# Mutations in an antibody Fv directed at a bacterial L-PSP family protein

The surface covered by the starting antibody Fv comprised a helical stretch rich in small side chains, together with neighbouring strand and loop residues, some of them charged. It belonged to a bacterial protein of the endoribonuclease L-PSP family. All structures and outcomes were computed rather than measured, with each effect inferred by comparing predicted interfaces.

Target sequence: MQKIDRVPSGHAGRSRSCAYADLIWTVATSPDTSLDIAGQTHQALNSLSASLAGLGSDHSRMLSALILLADMRDKPLVDEIWAQWIGDDPQHWPQRACYGVDLGGKLLIEIIVTAVLGSADGA

Starting Fv: VH: QVQLVQSGAEVKKPGASVKVSCKAFGYTFTAYFMHWVRQAPGQGLEWVGWIDIEYDWPRYAQKFQGRVTMTRDTSISTAYMELSRLRSDDTAVYYCARGSDYGPLTLASWGQGTMVTVSS VL: DIQMTQSPSSVSASVGDRVTIACQASQYIGNELNWYQQRPGKAPQLLIYKASSLQSGVPSRFSGSGSGTDFTLTINSLQPEDFATYYCQQGKRLPLTFGGGTKLEIK

The predicted pose of the binder on its target:
């Protein structure tokens, strides 16, 4: 009965985002994979912010985030960029894990997120 | 050097359509969203919508839904906004603006604007 | 939608003065507040993002403060080129929304 809302990814066989009931699933990468890890992280987070905003959500509504890195030696820099992006309110922090994995090509980071729909931030 | 260059001024009659172009220079066009913002004479700024350049996927402000179409041509690094069924209160300067490295909802670079005048 | 209320709508000041412009959001936006300067006949230009961070190339006499719903743009030691209209804009939710503007005029 409830419809699944799907946001196109530009790739056959997969969506960039799905929403069902109050839940969102989305994945973000860097559109420019020629950048170093800092550049790709900023672009992935910008893409994530845009996907959440387009579904009527934002980063304060995230439940979980999984950060996949091509090289775990990059984690300290990614953590710095994440900290600036997510902000300093603990009520807005998702559950987070970070794993090293082969991402293929020049892709250095991929971020997988679940979040909640809605604008009620409770501020 | 980031630069957004828009098409020239347009004069239209009520009921017509207008298509404004915005050509991007100095950055990877597909890496950023493009916003459109308008400003009626002597008035403030009003967001019209945005487009995901990489995937050609737009979102519009509610008041323009059904009348606006945002597209792009990545081969010439150009974004477009088309507004149909024009009425006199659509008279405004229309700006394209690129999202920022600090977040997609911060408008870091702006085109010079395109005046669209709707009069009978 | 998040409404942005900006005050004052205009202010007259002299070169060298300190000017403060206020902006209030109708709901919590954290630090997701941007400031733009628009000179007559020109496109807006980003001054401040994330409430308090200066855009590259913006003089240090500009500063921003606030969080949550109440924000302030301060211009210290006003210069002739600062006479323009200033807009705040929330960047938390779509649609993007702007304050009504504050026109800064020479006294």
């Amino acid at each position: 009965m409830q419809k699944i809302d799907r946001v196109p990814s530009g790739h056959a066989g997969r969506s960039r985002s799905c929403a069902y009931a109050d839940l969102i699933w989305t994945v973000a990468t860097s559109p420019d994979t020629s950048l170093d890890i800092a550049g790709q992280t900023h672009q992935a987070l910008n893409s994530l912010s845009a996907s959440l905003a387009g579904l009527g959500s934002d980063h304060s509504r995230m439940l979980s985030a999984l950060i996949l890195l091509a090289d775990m030696r990059d984690k300290p820099l990614v953590d710095e960029i994440w900290a600036q992006w997510i902000g300093d309110d603990p009520q807005h922090w998702p559950q987070r894990a970070c794993y090293g994995v082969d991402l293929g090509g020049k892709l250095l980071i991929e971020i997988i997120v679940t979040a909640v729909l809605g604008s009620a931030d409770g501020a | 050097q980031v630069q957004l260059v828009q098409s020239g001024a347009e004069v239209k009659k009520p009921g017509a359509s207008v298509k404004v172009s915005c050509k991007a220079f100095g950055y990877t066009f597909t890496a950023y969203f493009m916003h459109w913002v308008r400003q009626a004479p002597g008035q403030g700024l009003e967001w019209v919508g945005w487009i995901d350049i990489e995937y050609d996927w737009p979102r519009y402000a509610q008041k323009f839904q059904g009348r606006v179409t945002m597209t792009r041509d990545t081969s010439i690094s150009t974004a477009y906004m088309e507004l149909s069924r024009l009425r006199s209160d659509d008279t405004a300067v229309y700006y394209c603006a690129r999202g920022s490295d600090y977040g997609p909802l911060t408008l870091a670079s702006w085109g010079q604007g395109t005046m669209v005048t709707v009069s009978s | 939608d998040i409404q942005m209320t900006q005050s004052p709508s205009s202010v007259s000041a002299s070169v060298g003065d300190r000017v403060t412009i206020a902006c209030q959001a109708s709901q919590y936006i954290g630090n997701e507040l941007n400031w733009y300067q628009q000179r007559p006949g020109k496109a807006p230009q980003l001054l401040i993002y994330k409430a308090s961070s200066l855009q590259s190339g913006v003089p240090s006499r500009f500063s921003g403060s606030g969080s949550g719903t109440d924000f302030t743009l301060t211009i210290n030691s006003l210069q002739p080129e600062d006479f323009a209209t200033y807009y705040c804009q929330q960047g938390k939710r779509l649609p993007l929304t702007f304050g009504g503007g504050t026109k800064l005029e020479i006294k």

Binder residues carry the prefix H: (heavy chain) or L: (light chain), and target residues carry none. Numbering is sequential along each chain and follows no antibody scheme. Each variant was compared with its parent, the best design at that point.

In the starting model, the heavy chain covered helical Asn46, Ser49, Ala50 and Gly54, and its CDR-H2 loop reached Val7, Ser9, Gly10 and Arg16. The light chain's contacts included Ala53 and Asp58.

## H:p.Trp50Ile

When it came to H:p.Trp50Ile, predicted binding became far worse. In the parent, this CDR-H2 tryptophan rested on Ala50, whereas the variant could not be placed reliably on the target. A broad indole can cover an alanine methyl group, and the shorter, branched isoleucine probably could not do so from here. Tryptophan was retained.

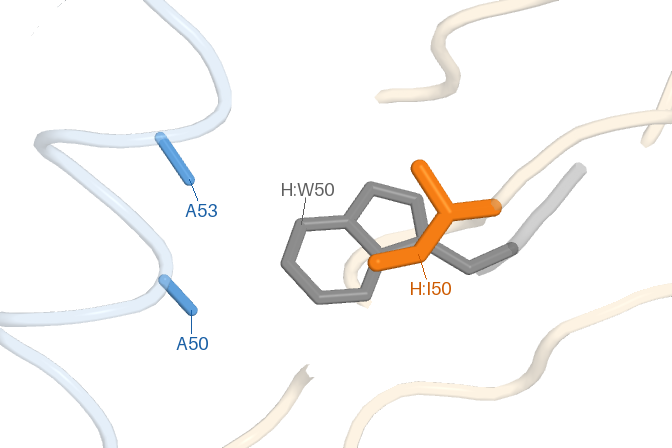
H:p.Trp50Ile beside Ala50 and Ala53, with the old side chain in gray, the new one in orange and target residues in blue. These views use one predicted model apiece and draw its polar contacts as dashes; the text goes by what most predictions agree on, which may be fewer bonds.

## H:p.Ser100Tyr

According to the calculations, H:p.Ser100Tyr appeared neutral and was not kept. This CDR-H3 position hydrogen-bonded to Asn46 through its backbone both before and after, which may explain its tolerance of a much larger side chain. New contacts from H:Tyr102 to His42 and from the H:Gly103 backbone to Asn46 brought no evident benefit.

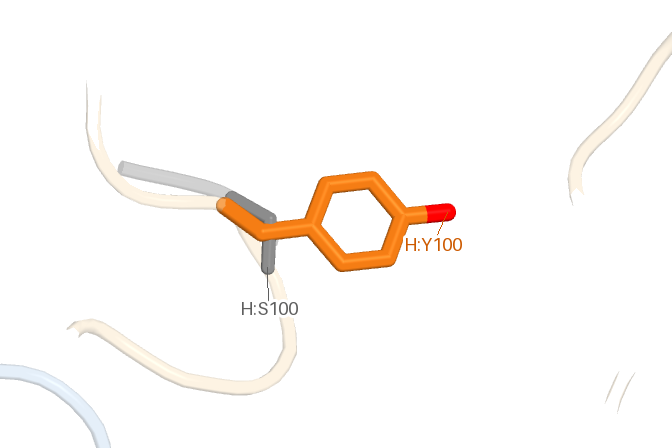
H:p.Ser100Tyr, with no target residue near enough to be drawn.

## H:p.Trp50Asn

In the model, H:p.Trp50Asn appeared to leave the Fv far worse at binding the target. The parent's packing against Ala50 gave way to an uncertain binding geometry, and the variant was discarded. Neither an aliphatic nor a polar replacement had served, suggesting that the size and shape of the indole mattered.

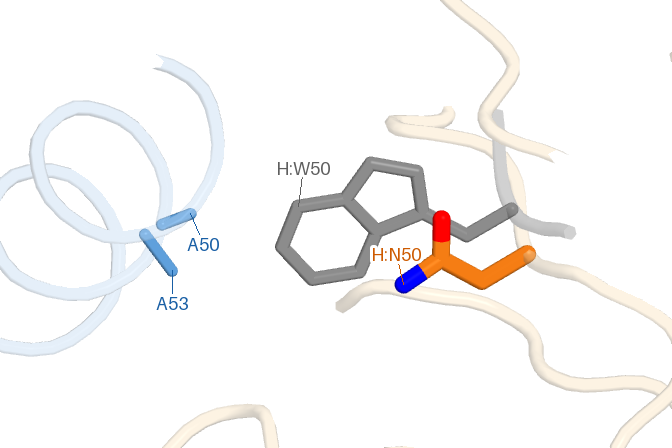
H:p.Trp50Asn beside Ala50 and Ala53.

## H:p.Pro104Gly

With H:p.Pro104Gly, computed binding fell sharply. The CDR-H3 proline had lain against Asn46, Ser49 and Ala50, but no dependable arrangement emerged for the variant. Glycine removes both a compact nonpolar ring and a backbone restraint, and either loss could have been responsible. The parent was unchanged.

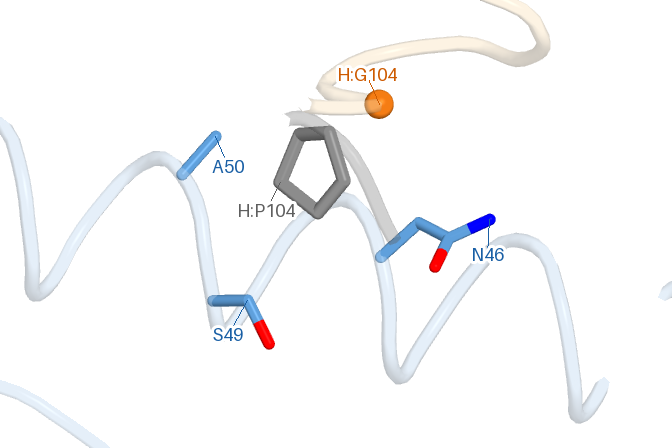
H:p.Pro104Gly with Asn46, Ser49 and Ala50.

## H:p.Phe33Tyr

The prediction indicated that H:p.Phe33Tyr boosted binding, and this variant became the parent. Both CDR-H1 rings pressed on Ala50. Elsewhere, H:Leu105 gained packing with Ala53 and L:Lys92 with Asp58, while L:Arg93 lost its contact with Ser119.

Tyrosine preserved the aromatic surface and added a hydroxyl in the vicinity of Arg16, where polarity may have been welcome. No new hydrogen bond was seen at this stage, however, so the gain may instead have reflected the adjusted packing.

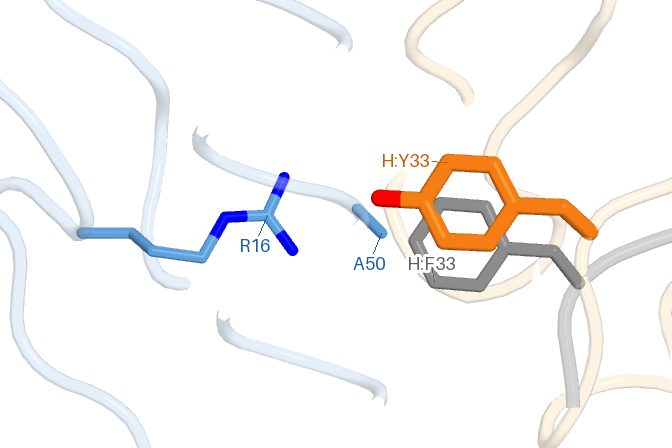
H:p.Phe33Tyr with Arg16 and Ala50.

## L:p.Glu32Asp

As modelled, L:p.Glu32Asp left the Fv no better or worse at binding. The CDR-L1 glutamate only grazed His59, and the shorter aspartate kept the charge but made no stable target contact. The original contact therefore seemed dispensable. The mutation was not carried forward.

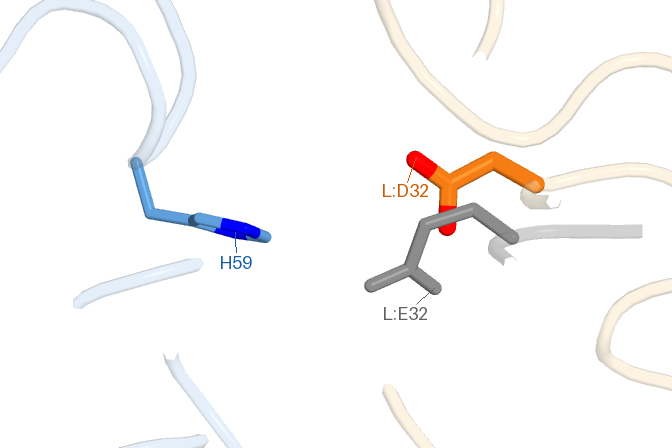
L:p.Glu32Asp near His59.

## H:p.Pro104Arg

In the case of H:p.Pro104Arg, predicted binding became much weaker, and proline stayed. The parent's ring fitted against Ser49 and Ala50, whereas the variant's placement was too uncertain for its contacts to be interpreted. A long, flexible, charged side chain was presumably ill suited to such a close approach to the helix.

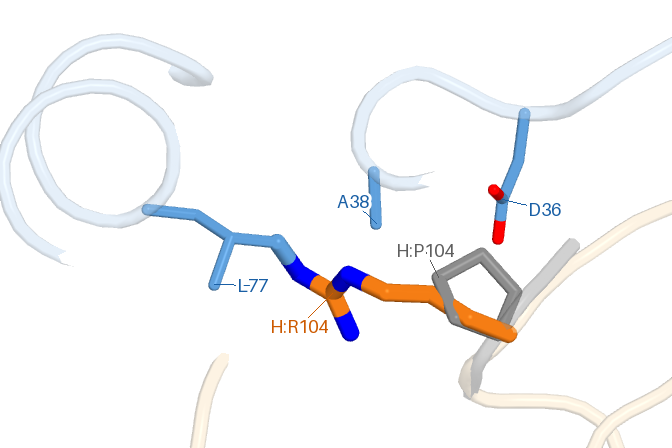
H:p.Pro104Arg with Asp36, Ala38 and Leu77, with the old binder superimposed on the new pose.

## H:p.Tyr55Ser

By the calculations, H:p.Tyr55Ser appeared to strengthen binding, and it joined H:p.Phe33Tyr in the parent. The CDR-H2 tyrosine had leaned on Ser9, Gly10 and Arg16, whereas serine only brushed these residues and Pro8. H:Tyr33 now formed a hydrogen bond to Arg16, although packing was lost between L:Tyr28 and His92 and between L:Lys92 and Asp58.

Less direct contact thus accompanied a better prediction. One interpretation was that removing the ring gave Arg16 and the adjacent target loop room to settle against the binder.

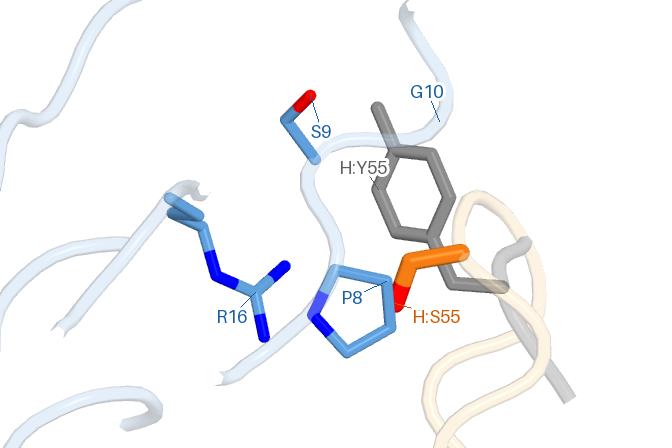
H:p.Tyr55Ser with Pro8, Ser9, Gly10 and Arg16.

## H:p.Ser55Phe

In the model, H:p.Ser55Phe appeared to make the Fv a poorer binder, so serine remained. Phenylalanine replaced its light touch with packing on Ser9, Gly10 and Arg16, much like that of the earlier tyrosine. The hydrogen bond from H:Tyr33 to Arg16 disappeared, while L:Tyr28 gained contact with Gly122. This reversal supported the inference that aromatic bulk was unhelpful here.

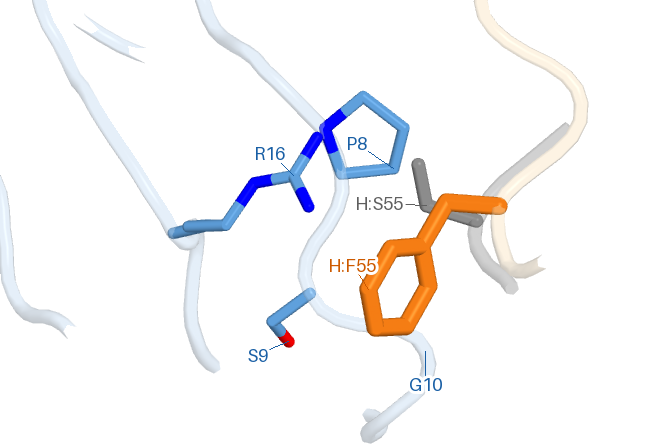
H:p.Ser55Phe with Pro8, Ser9, Gly10 and Arg16.

## H:p.Ser55Gln

As for H:p.Ser55Gln, computed binding became far worse, and the variant was dropped. Where serine had made only glancing contact, glutamine hydrogen-bonded to the backbone of Ser9 and Gly10 and lay against Ser9 and Arg16. L:Lys92 regained packing with Asp58, but H:Trp57 lost its contact with Gly54.

The longer side chain may have made its bonds at the expense of the neighbouring tryptophan's fit, although the contacts did not fully explain so large a decline.

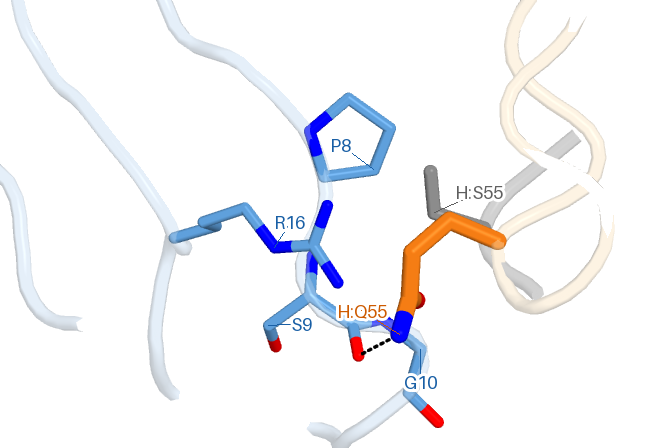
H:p.Ser55Gln with Pro8, Ser9, Gly10 and Arg16.

## H:p.Trp57Gln

According to the prediction, H:p.Trp57Gln severely compromised binding. The CDR-H2 tryptophan had spanned Val7, Pro8 and Gly54, of which glutamine retained only Pro8. H:Glu54 gained a salt bridge to Arg16, while H:Tyr33 lost its hydrogen bond to that residue. The indole probably bridged two separate segments of the target in a way that a narrow amide could not, and it was retained.

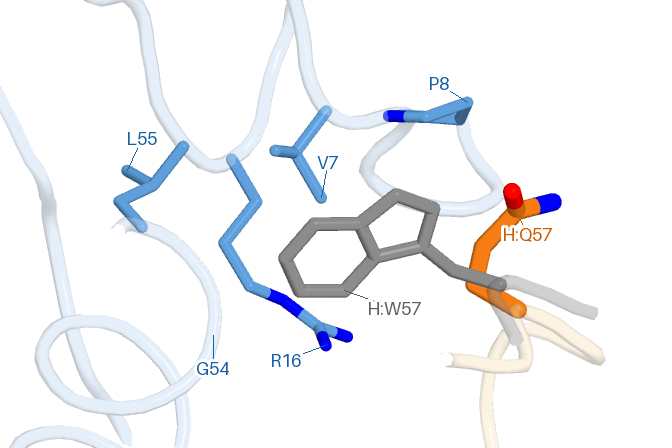
H:p.Trp57Gln with Val7, Pro8, Arg16, Gly54 and Leu55.

## H:p.Pro104Tyr

As modelled, H:p.Pro104Tyr left the Fv worse at binding and was not adopted. Proline had contacted Ser49 and Ala50, while tyrosine lay against Asn46, Ser47 and Ala50. The aromatic ring offered alternative packing, perhaps explaining why it cost less than glycine or arginine, but apparently could not reproduce proline's fit or rigidity.

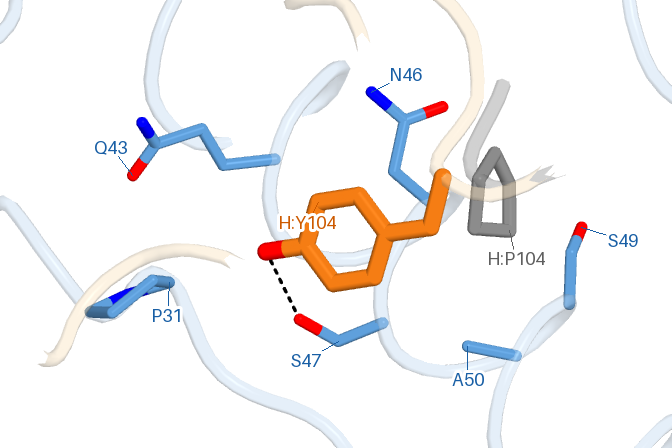
H:p.Pro104Tyr with Pro31, Gln43, Asn46, Ser47, Ser49 and Ala50.

## L:p.Glu32Asp in the H:Ser55 background

When L:p.Glu32Asp was made in the newer parent, predicted binding stayed where it was, and glutamate was again kept. The marginal contact with His59 vanished as before. Arg16 also exchanged its hydrogen bond with H:Tyr33 for a salt bridge with H:Glu54, suggesting that this hydrogen bond was replaceable.

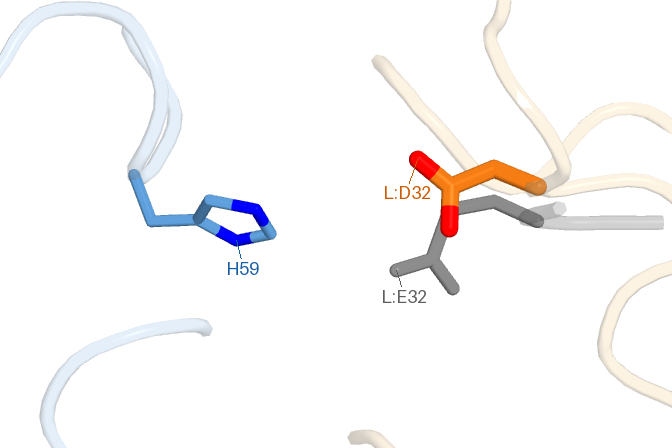
L:p.Glu32Asp beside His59.

## H:p.Gly99Met

The calculations suggested that H:p.Gly99Met improved binding, and it was carried into the parent. This CDR-H3 glycine had made no stable target contact, and methionine only just reached Asn46. The H:Gly103 backbone gained a hydrogen bond to Asn46, while L:Arg93 lost its salt bridge to Asp58 and L:Leu94 its packing with Ala53.

The benefit was probably indirect, perhaps through a better supported, less flexible loop. The new bond alone was a doubtful explanation, since it had also appeared with the neutral H:p.Ser100Tyr.

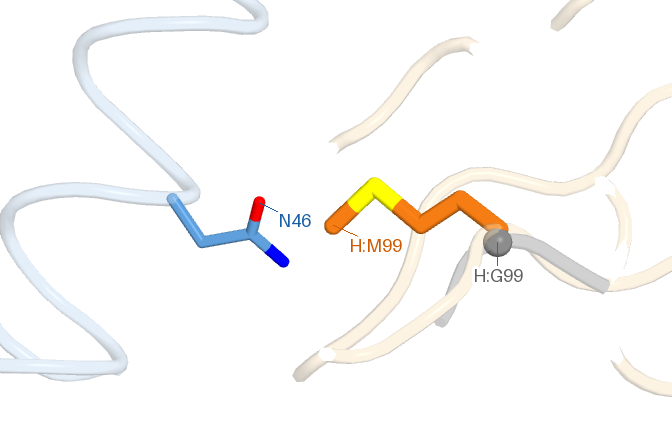
H:p.Gly99Met near Asn46.

## L:p.Lys92Leu

In the model, L:p.Lys92Leu appeared to leave the Fv a weaker binder, and lysine was retained. Leucine at this CDR-L3 position touched Asp58 but could not form lysine's salt bridge, although L:Arg93 recovered its own. Asn46 lost hydrogen bonds to the backbones of H:Ser100 and H:Gly103, gaining one to the H:Asp101 backbone and packing with H:Pro104. Both the missing charge and this rearrangement may have contributed.

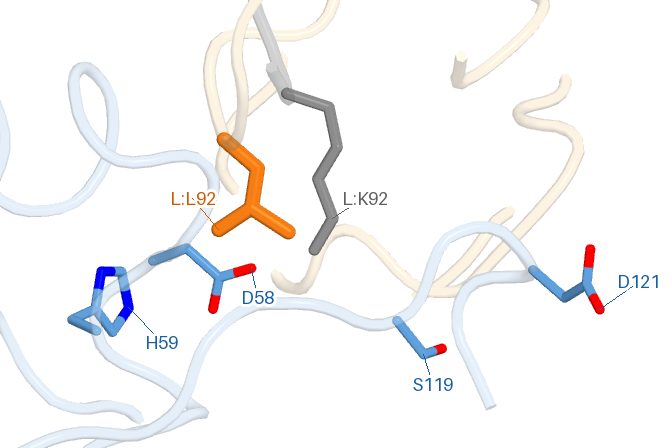
L:p.Lys92Leu with Asp58, His59, Ser119 and Asp121.

## H:p.Thr28Asn

With H:p.Thr28Asn, computed binding was essentially unchanged, and the parent stood. The CDR-H1 threonine had no persistent target contact, and asparagine merely skimmed Pro31. An exchange of small polar residues at the rim seemed to matter little.

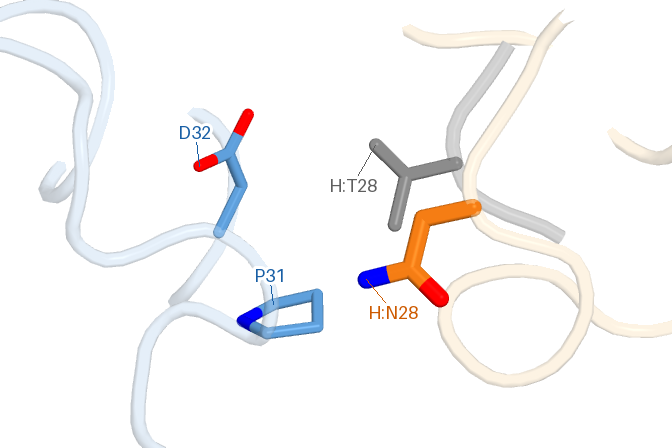
H:p.Thr28Asn near Pro31 and Asp32.

## H:p.Asp101Glu

By the prediction, H:p.Asp101Glu appeared neutral and was not kept. Both acidic residues made only faint contact with Asn46 from CDR-H3. The extra methylene lengthened the side chain without changing its charge or reaching a new partner.

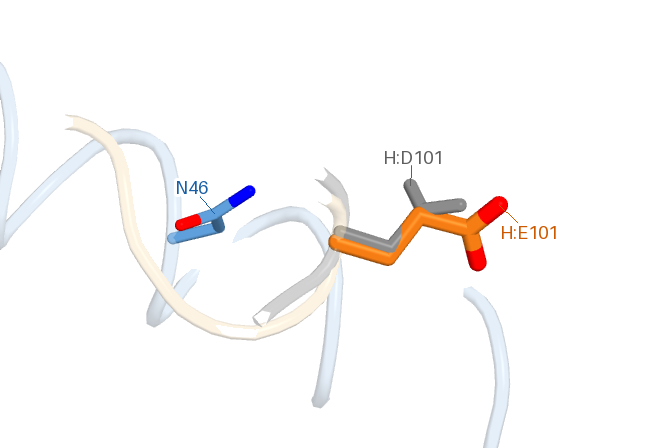
H:p.Asp101Glu near Asn46.

## The design combining H:p.Phe33Tyr, H:p.Tyr55Ser and H:p.Gly99Met

The best design carried these three heavy-chain mutations. It was predicted to bind far better than the starting Fv, and its interface was modelled with confidence.

Final Fv: VH: QVQLVQSGAEVKKPGASVKVSCKAFGYTFTAYYMHWVRQAPGQGLEWVGWIDIESDWPRYAQKFQGRVTMTRDTSISTAYMELSRLRSDDTAVYYCARMSDYGPLTLASWGQGTMVTVSS VL: DIQMTQSPSSVSASVGDRVTIACQASQYIGNELNWYQQRPGKAPQLLIYKASSLQSGVPSRFSGSGSGTDFTLTINSLQPEDFATYYCQQGKRLPLTFGGGTKLEIK

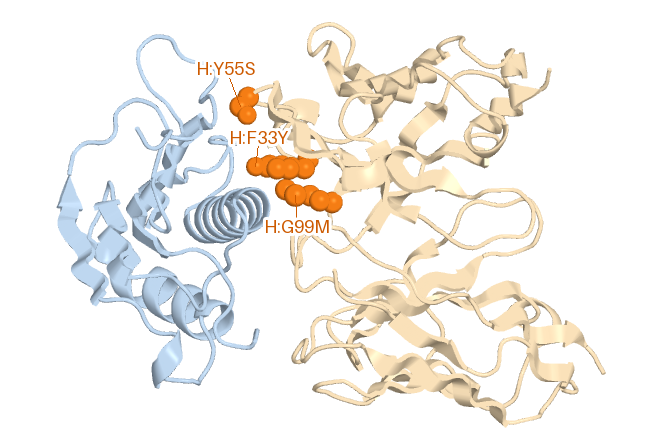
The whole final complex, with the target in pale blue, the binder in pale orange and the side chains that differ from the start as orange spheres.

The predictions favored aromatic and compact nonpolar residues over the target's helix. H:Tyr33 and H:Trp50 covered Ala50, H:Pro104 met Ser49 and Ala50, and H:Leu105 rested on Ala53. H:Trp57 linked Gly54 and Leu55 to Val7 and Pro8.

Polar partners complemented this packing. Asn46 bonded to the backbones of H:Ser100 and H:Gly103, and Asp58 paired with L:Lys92, where the positive side chain was preferred to leucine. H:Asp52 and H:Glu54 formed salt bridges with Arg16, H:Arg59 bonded to the Gly54 backbone, and H:Ala31 touched Pro31, although none of these four binder positions was varied. The hydrogen bond from H:Tyr33 to Arg16 was not among the final contacts.

Overall, the predictions favored tryptophan at H:50 and H:57, proline at H:104, lysine at L:92, tyrosine over phenylalanine at H:33, methionine over glycine at H:99, and a small serine at H:55 beside Pro8. They disfavored shrinking either tryptophan, replacing the proline, exchanging the lysine for leucine, or enlarging H:55, even when the larger side chain made additional contacts.